User: A leucine sits in a helical stretch of my target, a DUF1659 domain-containing protein from Anaerovibrio, with nanobody side chains gathered around it.

Target: MAVLKSNETTSMKLQYITDNTDGKETYSTVTVSGISKAVSDADFAELAEGMASLQKFTLRNMTRLDSAKIVEE

Starting nanobody: QVQLVESGGGLVQPGGSLRLSCAASGFTIISYIMGWFRQDPGKEREFVAALFKNTDGTAYADSVKGRFTISRDNAKNTLYLQMNNPKPEDTAVYYCARIGPRRSSSSRERRVYWGQGTQVTVSS

Here is the predicted structure of the unmutated complex.
Amino acid sequence: MAVLKSNETTSMKLQYITDNTDGKETYSTVTVSGISKAVSDADFAELAEGMASLQKFTLRNMTRLDSAKIVEE
Amino acid sequence: QVQLVESGGGLVQPGGSLRLSCAASGFTIISYIMGWFRQDPGKEREFVAALFKNTDGTAYADSVKGRFTISRDNAKNTLYLQMNNPKPEDTAVYYCARIGPRRSSSSRERRVYWGQGTQVTVSS
């Protein structure tokens, strides 16, 4: 019996600060969910920063989300 | 000098197909993250797809995943976007882009280089 991963996915979430009035921040999130799982964290960050350069808001966070189903055979 | 030239745009019917090309010069495309972006008039450029350096790794915007395919021909130093089953909302100017590097040794080097764009129109 082997324990395996299946349905592996990788997503990117970019959180932008869209307003900051007296310390109260408002956010917007852009998600890219079709990313190959083999992508290094360095290349991930490079894409994220390239995307962030397209708009005026400050990038607060970039988040990598990896997901998998665990199955037994 | 870095130069990107898009071609292959035009009018396409919904459910058809169109292939965009981006001829690159002044650098080797396998060494950089390459991407396609698109823009409607009066709006910000929107991410479409990326092909990661030195690998077959890809990223796709949710709106195009399963319909568009990014690829490259290393011998021709050319990036492609295969657009299958296009929809009227895919109508835009499509831009080829070289993304990165994240940290440049030169203060004058741009983080993103763009082509001039090619118009794609999907009839309704």
């Amino acid at each position: 019996m082997a324990v395996l991963k299946s349905n592996e996915t990788t997503s990117m979430k970019l959180q932008y600060i869209t307003d900051n009035t007296d310390g109260k921040e408002t956010y917007s999130t852009v998600t890219v969910s079709g990313i190959s799982k083999a992508v290094s964290d360095a290349d991930f960050a490079e894409l994220a920063e390239g995307m962030a350069s397209l708009q005026k808001f400050t990038l607060r966070n970039m988040t990598r989300l990896d997901s998998a189903k665990i199955v037994e055979e | 000098q870095v130069q990107l030239v898009e071609s292959g745009g035009g009018l396409v019917q919904p459910g058809g197909s169109l292939r965009l090309s981006c001829a690159a010069s002044g650098f080797t495309i396998i060494s950089y993250i390459m991407g396609w972006f698109r823009q409607d008039p009066g709006k910000e450029r929107e991410f479409v797809a990326a092909l990661f350096k030195n690998t077959d790794g890809t990223a796709y915007a949710d709106s195009v995943k399963g319909r568009f395919t990014i690829s490259r021909d290393n011998a021709k130093n050319t990036l492609y976007l295969q657009m299958n089953n296009p929809k009227p909302e895919d109508t835009a100017v499509y831009y080829c882009a070289r993304i990165g590097p994240r940290r440049s040794s030169s203060s004058r080097e741009r983080r993103v280089y763009w082509g001039q764009g090619t118009q794609v129109t999907v009839s309704s």

How does the pair fit together?

Model: That leucine is target L47, touched by binder I33, A50, F52 and I99. Acidic D43, E46 and E49 lie nearby on the target, and its S33 to S36 loop hydrogen-bonds to the binder's CDR2 region. Numbering is sequential along each chain, with no antibody scheme. All structures and binding changes here come from a model's predictions, not from measurement. Each mutant is built on, and compared with, the best design so far.

User: Binder R111, in CDR3, has no steady target contact. Explain briefly how R111->K changes binding.

Model: It leaves predicted binding about as is. Lysine finds no steady partner either and keeps the charge, so R111 stays.

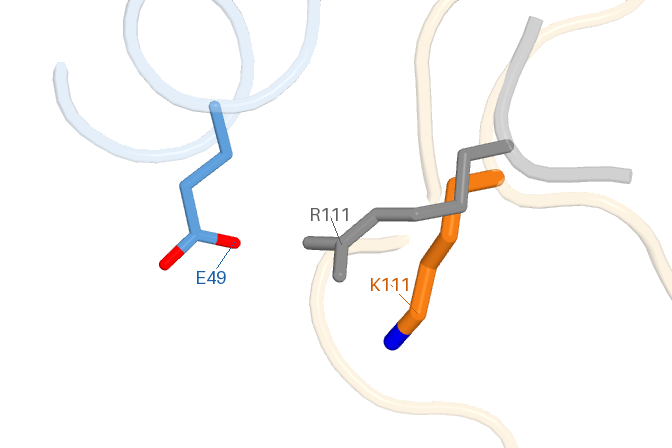
R111->K near target E49, with the old side chain gray, the new one orange and target residues blue. Each close-up shows one of several predicted models, with close polar atoms joined by dashes; the description keeps to bonds found in a majority of the models.

User: Binder A50 touches target L47, F52 touches V39, D43 and L47, and T58 hydrogen-bonds to S36. After A50->F/F52->W/T58->S, how well does it bind?

Model: Probably less well than before, so the mutant is dropped. The larger rings reach more of the target, but S58 loses the S36 bonds, and binder Y60 and D62 lose bonds to target G34 and S33. Loosening that loop may outweigh the added packing.

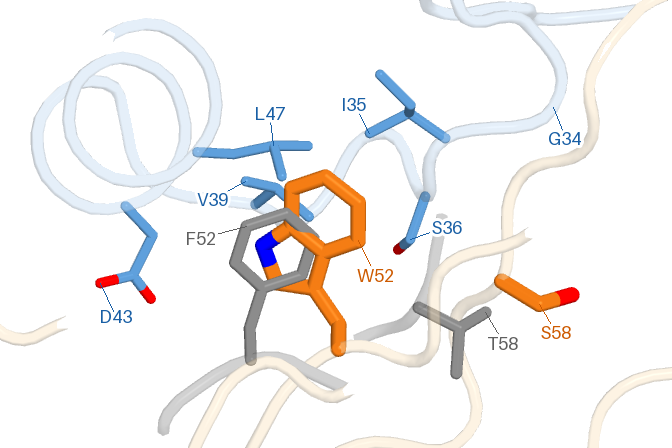
F52->W and T58->S beside target I35, S36, V39 and L47.

User: Suppose I introduce T58->L alone, replacing the threonine bonded to target S36. What happens?

Model: Predicted binding decreases, so T58 stays. Leucine keeps the backbone bonds to S36 but has no hydroxyl, and binder Y60 and K65 lose contact with target G34. Its bulk may disturb the loop pairing.

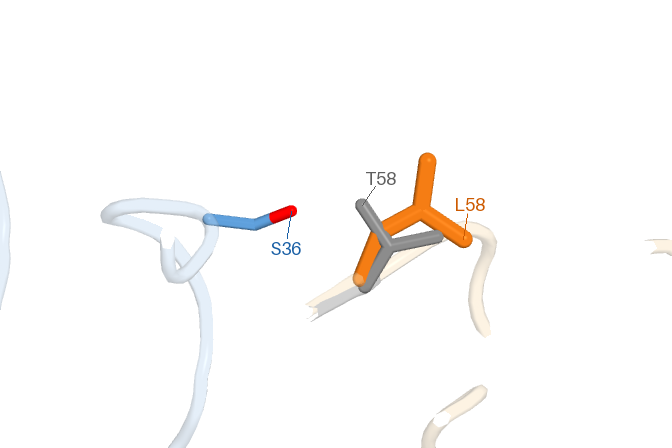
T58->L beside target S36.

User: So if I introduce T58->V at that same S36 contact, does binding go down?

Model: No, it holds steady in the prediction, and T58 is retained. Valine also lacks the hydroxyl, yet preserves the backbone bonds and neighbouring contacts. Threonine's compact, branched shape seems to matter more than its side-chain bond.

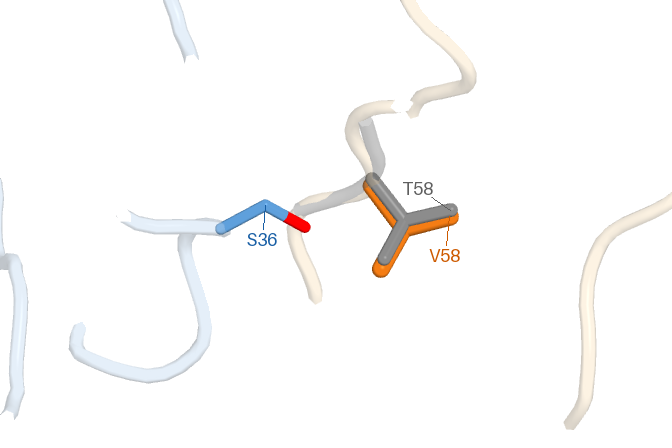
T58->V beside target S36.

User: Binder I99, in CDR3, rests against target L47. How does I99->T change binding?

Model: It erodes predicted binding, so I99 stays. The binder shifts, and threonine touches target G50 instead. A smaller, polar side chain likely covers the leucine poorly.

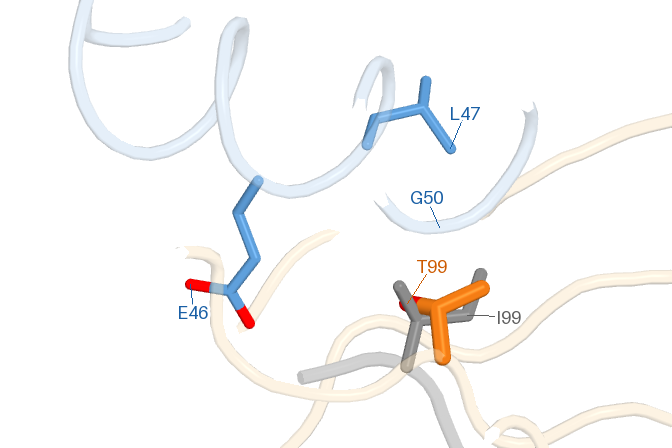
I99->T among target E46, L47 and G50.

User: Binder F52 and I99 both touch target L47, and T58 bonds to S36. After F52->Y/T58->I/I99->F, how well does it bind?

Model: Probably far less well, and the mutant is discarded. The model cannot place it reliably, so there are no contacts to interpret. All three side chains grow, which could crowd the interface.

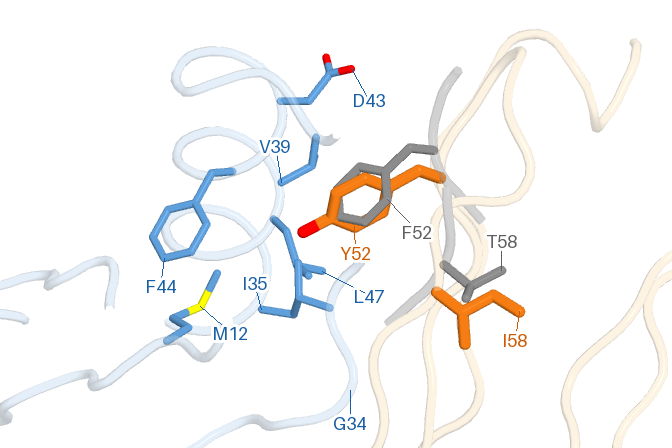
F52->Y and T58->I near target I35, V39, D43 and L47.

User: Binder K53, in CDR2, forms salt bridges with target D43 and E46. What happens with K53->G?

Model: Predicted binding decreases, so K53 stays. Glycine makes no steady contact, and the likely cost is the lost positive charge against this acidic patch.

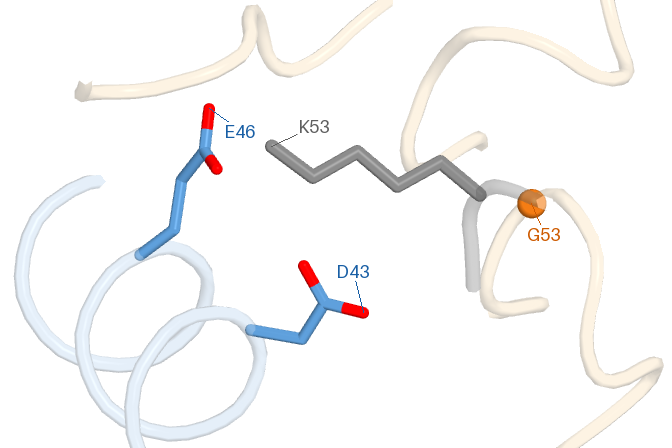
K53->G facing target D43 and E46.

User: Binder I33 touches target D43, E46 and L47, F52 lies on V39, D43 and L47, and G100 grazes E46. With I33->Y/F52->N/G100->R, does binding go down?

Model: Yes, predicted binding drops sharply, and none is kept. No dependable docked structure emerges. Losing the phenyl ring is a plausible cause, but so is crowding from tyrosine or arginine.

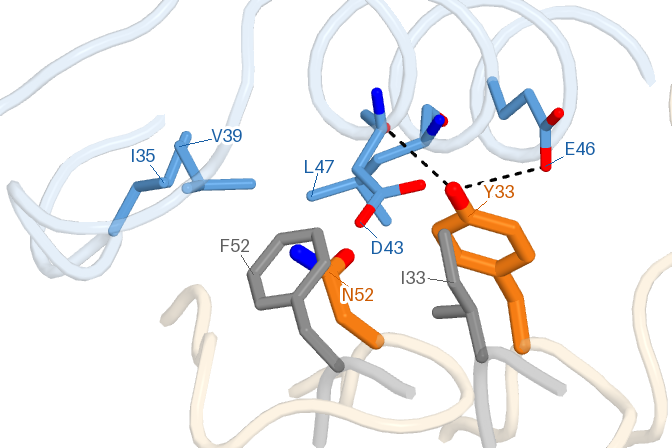
I33->Y and F52->N near target V39, D43, E46 and L47.

User: In CDR3, S107 and R111 have no steady contacts, and V112 touches target G50. Explain how S107->P/R111->Y/V112->L changes binding.

Model: It boosts predicted binding, making this the best design so far. Y111 lies against target E49 and G50 and hydrogen-bonds to the E46 backbone, while L112 extends to target L54. P107 makes no steady contact. Binder F47 gains target L47 as I33 loses it. Broader helix coverage probably helps, though no mutation can be credited alone.

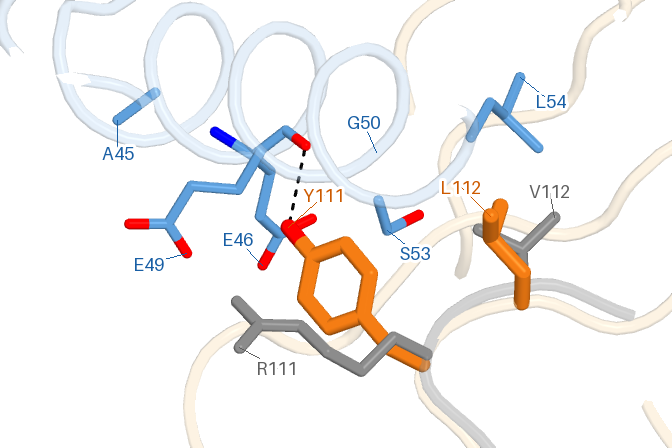
R111->Y and V112->L along target E46, E49, G50 and L54.

User: Binder G57, in CDR2, only brushes target S36. After G57->N, how well does it bind?

Model: Probably better than before, so N57 joins the best design so far. Asparagine settles against target S36, A38 and V39, apparently filling space that glycine leaves empty.

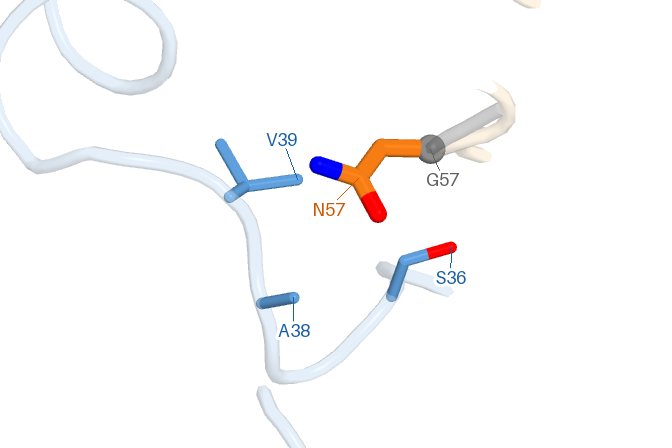
G57->N beside target S36, A38 and V39.

User: Binder N57 now covers that patch, R110 has no steady contact, and Y111 touches target E49 and G50. What happens with N57->G/R110->P/Y111->L?

Model: Predicted binding stays about level, so nothing is adopted. G57 gives up most of its contact, P110 has no steady partner, and L111 still touches E49 and G50. Binder R103 gains target E49 and I33 regains L47, perhaps offsetting the loss at 57.

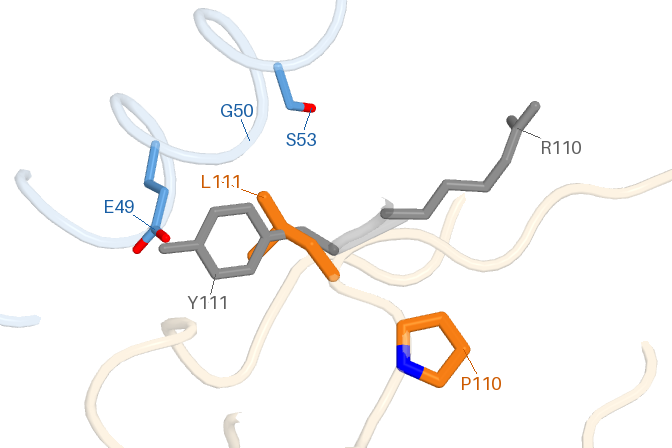
Y111->L and R110->P near target E49, G50 and S53.

User: Binder I33, in CDR1, currently touches target D43 and E46. So if I introduce I33->V, does binding go down?

Model: No, it is predicted to hold steady, and I33 remains. Valine touches only E46, while binder N57 gains a bond to the target A38 backbone. Isoleucine's extra carbon seems to add little.

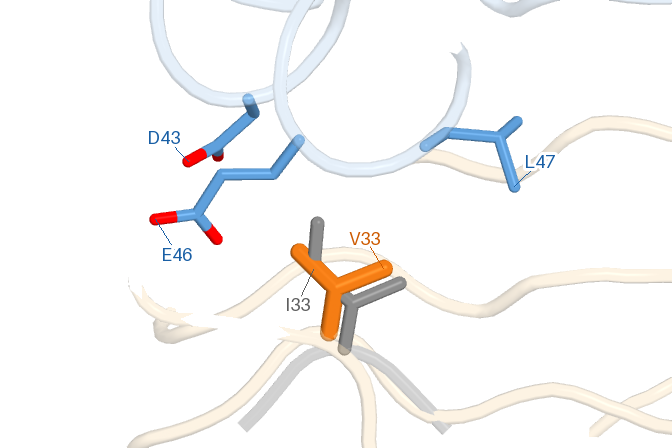
I33->V near target D43, E46 and L47.

User: How does I33->T change binding, at that same spot beside target D43 and E46?

Model: It boosts predicted binding, and T33 enters the best design so far. Threonine hydrogen-bonds to E46, although binder I99 loses its contact with target L47 and K53 its packing on D43. Since similarly sized valine brings no gain, the hydroxyl is the likely reason.

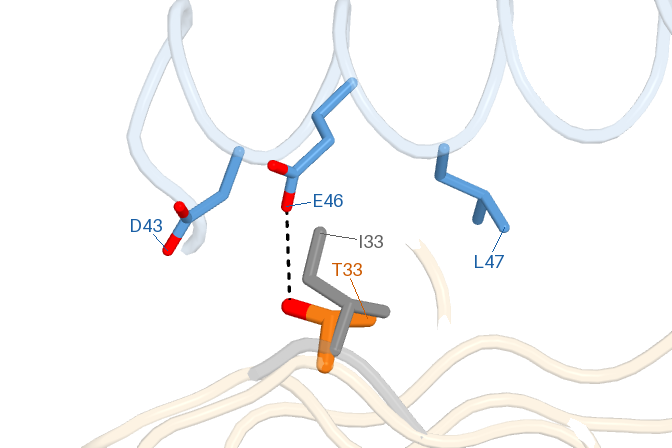
I33->T near target D43, E46 and L47.

User: Binder N57 touches target S36, A38 and V39, while R108 and R110 have no steady contacts. After N57->D/R108->G/R110->P, how well does it bind?

Model: Probably about as well as before, so the design is unchanged. Aspartate covers the same patch, suggesting that shape counts there, and G108 and P110 also make no steady contact.

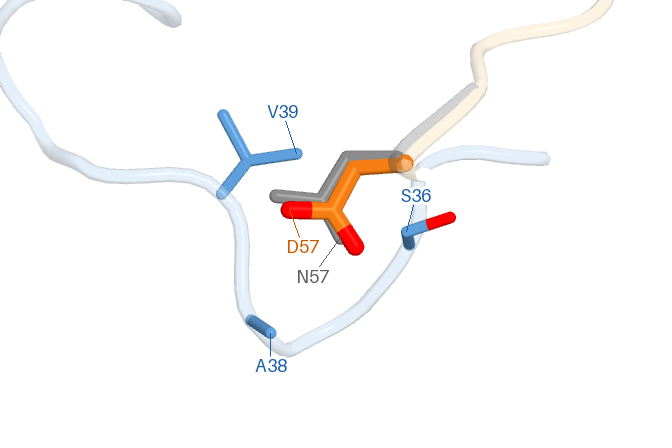
N57->D beside target S36, A38 and V39.

User: Binder F52 touches target V39, D43 and L47, N57 touches S36, A38 and V39, and R108 has no steady partner. What happens with F52->L/N57->K/R108->Y?

Model: Predicted binding decreases steeply, and the mutant is set aside. Its placement is too uncertain for contacts to explain why. Losing F52 is again a suspect, though other mutations accompany it.

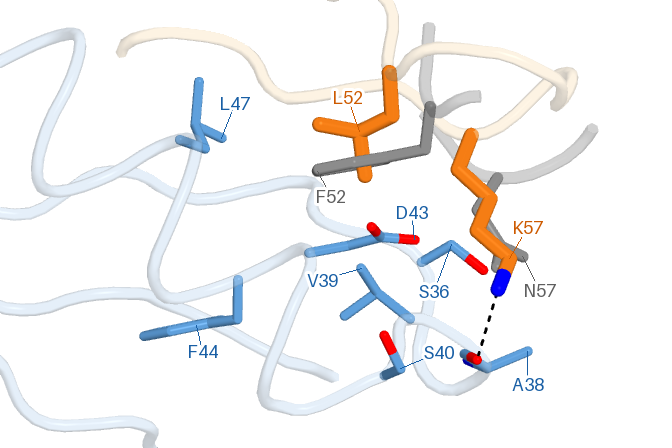
F52->L and N57->K near target S36, V39, D43 and L47.

User: Binder P101, in CDR3, just skims target E46. With P101->L, does binding go down?

Model: No, the prediction holds steady, and P101 stays. Leucine makes no steady contact, so this position appears peripheral.

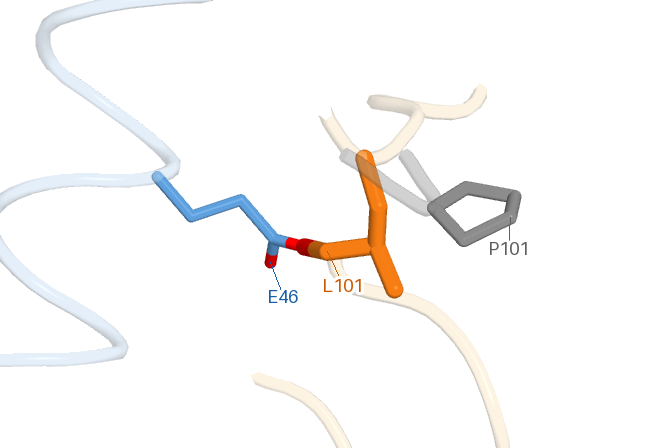
P101->L near target E46.

User: Binder T33 bonds to target E46, F52 touches V39, D43 and L47, and L112 touches L54. Explain how T33->S/F52->R/L112->W changes binding.

Model: It erodes predicted binding severely, and nothing carries forward. The model finds no trustworthy arrangement. Arginine would put a charge against hydrophobic V39 and L47, and tryptophan might crowd L54, but both are guesses.

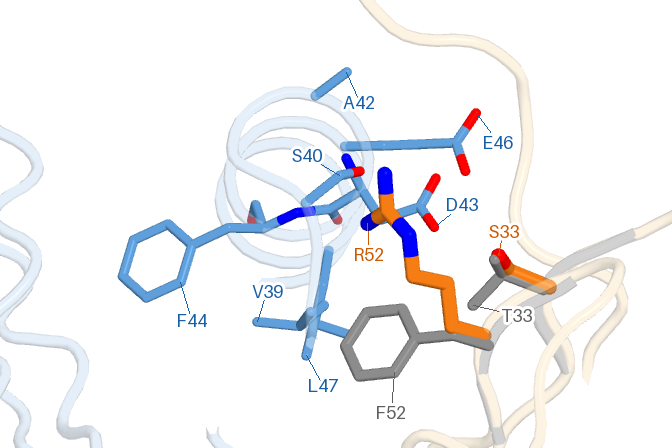
F52->R and T33->S, overlaid on the earlier design's pose, near target V39, D43, E46 and L47.

User: Binder K53 bridges target D43 and E46, N57 touches S36, A38 and V39, and P101 grazes E46. After K53->R/N57->R/P101->K, how well does it bind?

Model: Probably less well than before, so the mutant is not kept. R57 holds the patch and bonds to the A38 backbone, and K101 still only grazes E46. R53 pairs with E46 but not D43, and that lost bridge may be the cost.

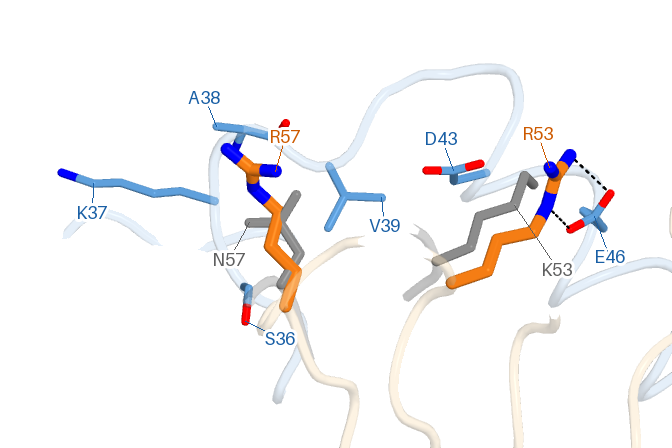
N57->R and K53->R near target S36, A38, V39, D43 and E46.

User: Which design comes out best overall?

Model: The one carrying I33->T/G57->N/S107->P/R111->Y/V112->L. It is predicted to bind far better than the start, with a confidently modelled interface.

Final nanobody: QVQLVESGGGLVQPGGSLRLSCAASGFTIISYTMGWFRQDPGKEREFVAALFKNTDNTAYADSVKGRFTISRDNAKNTLYLQMNNPKPEDTAVYYCARIGPRRSSSPRERYLYWGQGTQVTVSS

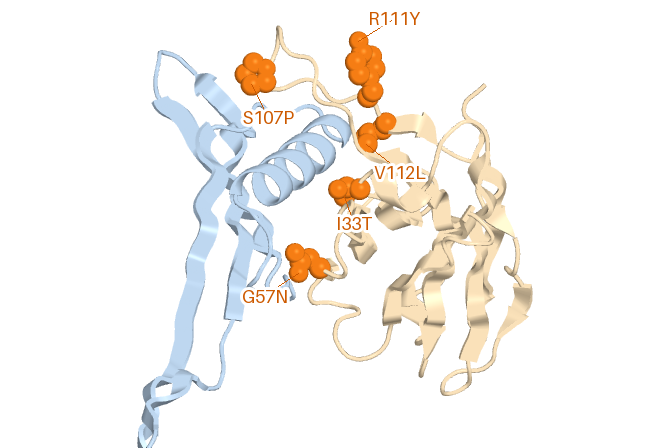
The whole final complex, with the target pale blue, the binder pale orange and side chains that differ from the start as orange spheres.

User: What does this target want from a binder?

Model: The predictions favor hydrophobic cover along the helix: binder F47, A50 and F52 on target L47, and F37, L112 and W114 on target L54. Y111 arrives with L112, but makes no steady contact in the final model, so its role is uncertain.

At the acidic patch they favor polar partners: binder T33 for target E46, K53 for D43 and E46, and R102 for E49. At the loop, they favor a compact, branched threonine or valine at binder 58, intact bonds from Y60 and D62, and asparagine, or possibly aspartate, at 57 against target S36, A38 and V39.

They disfavor leucine at binder 58, threonine at 99 and removing the K53 side chain. Replacing F52 also looks risky: it is never changed alone, but every mutant without it has weaker predicted binding.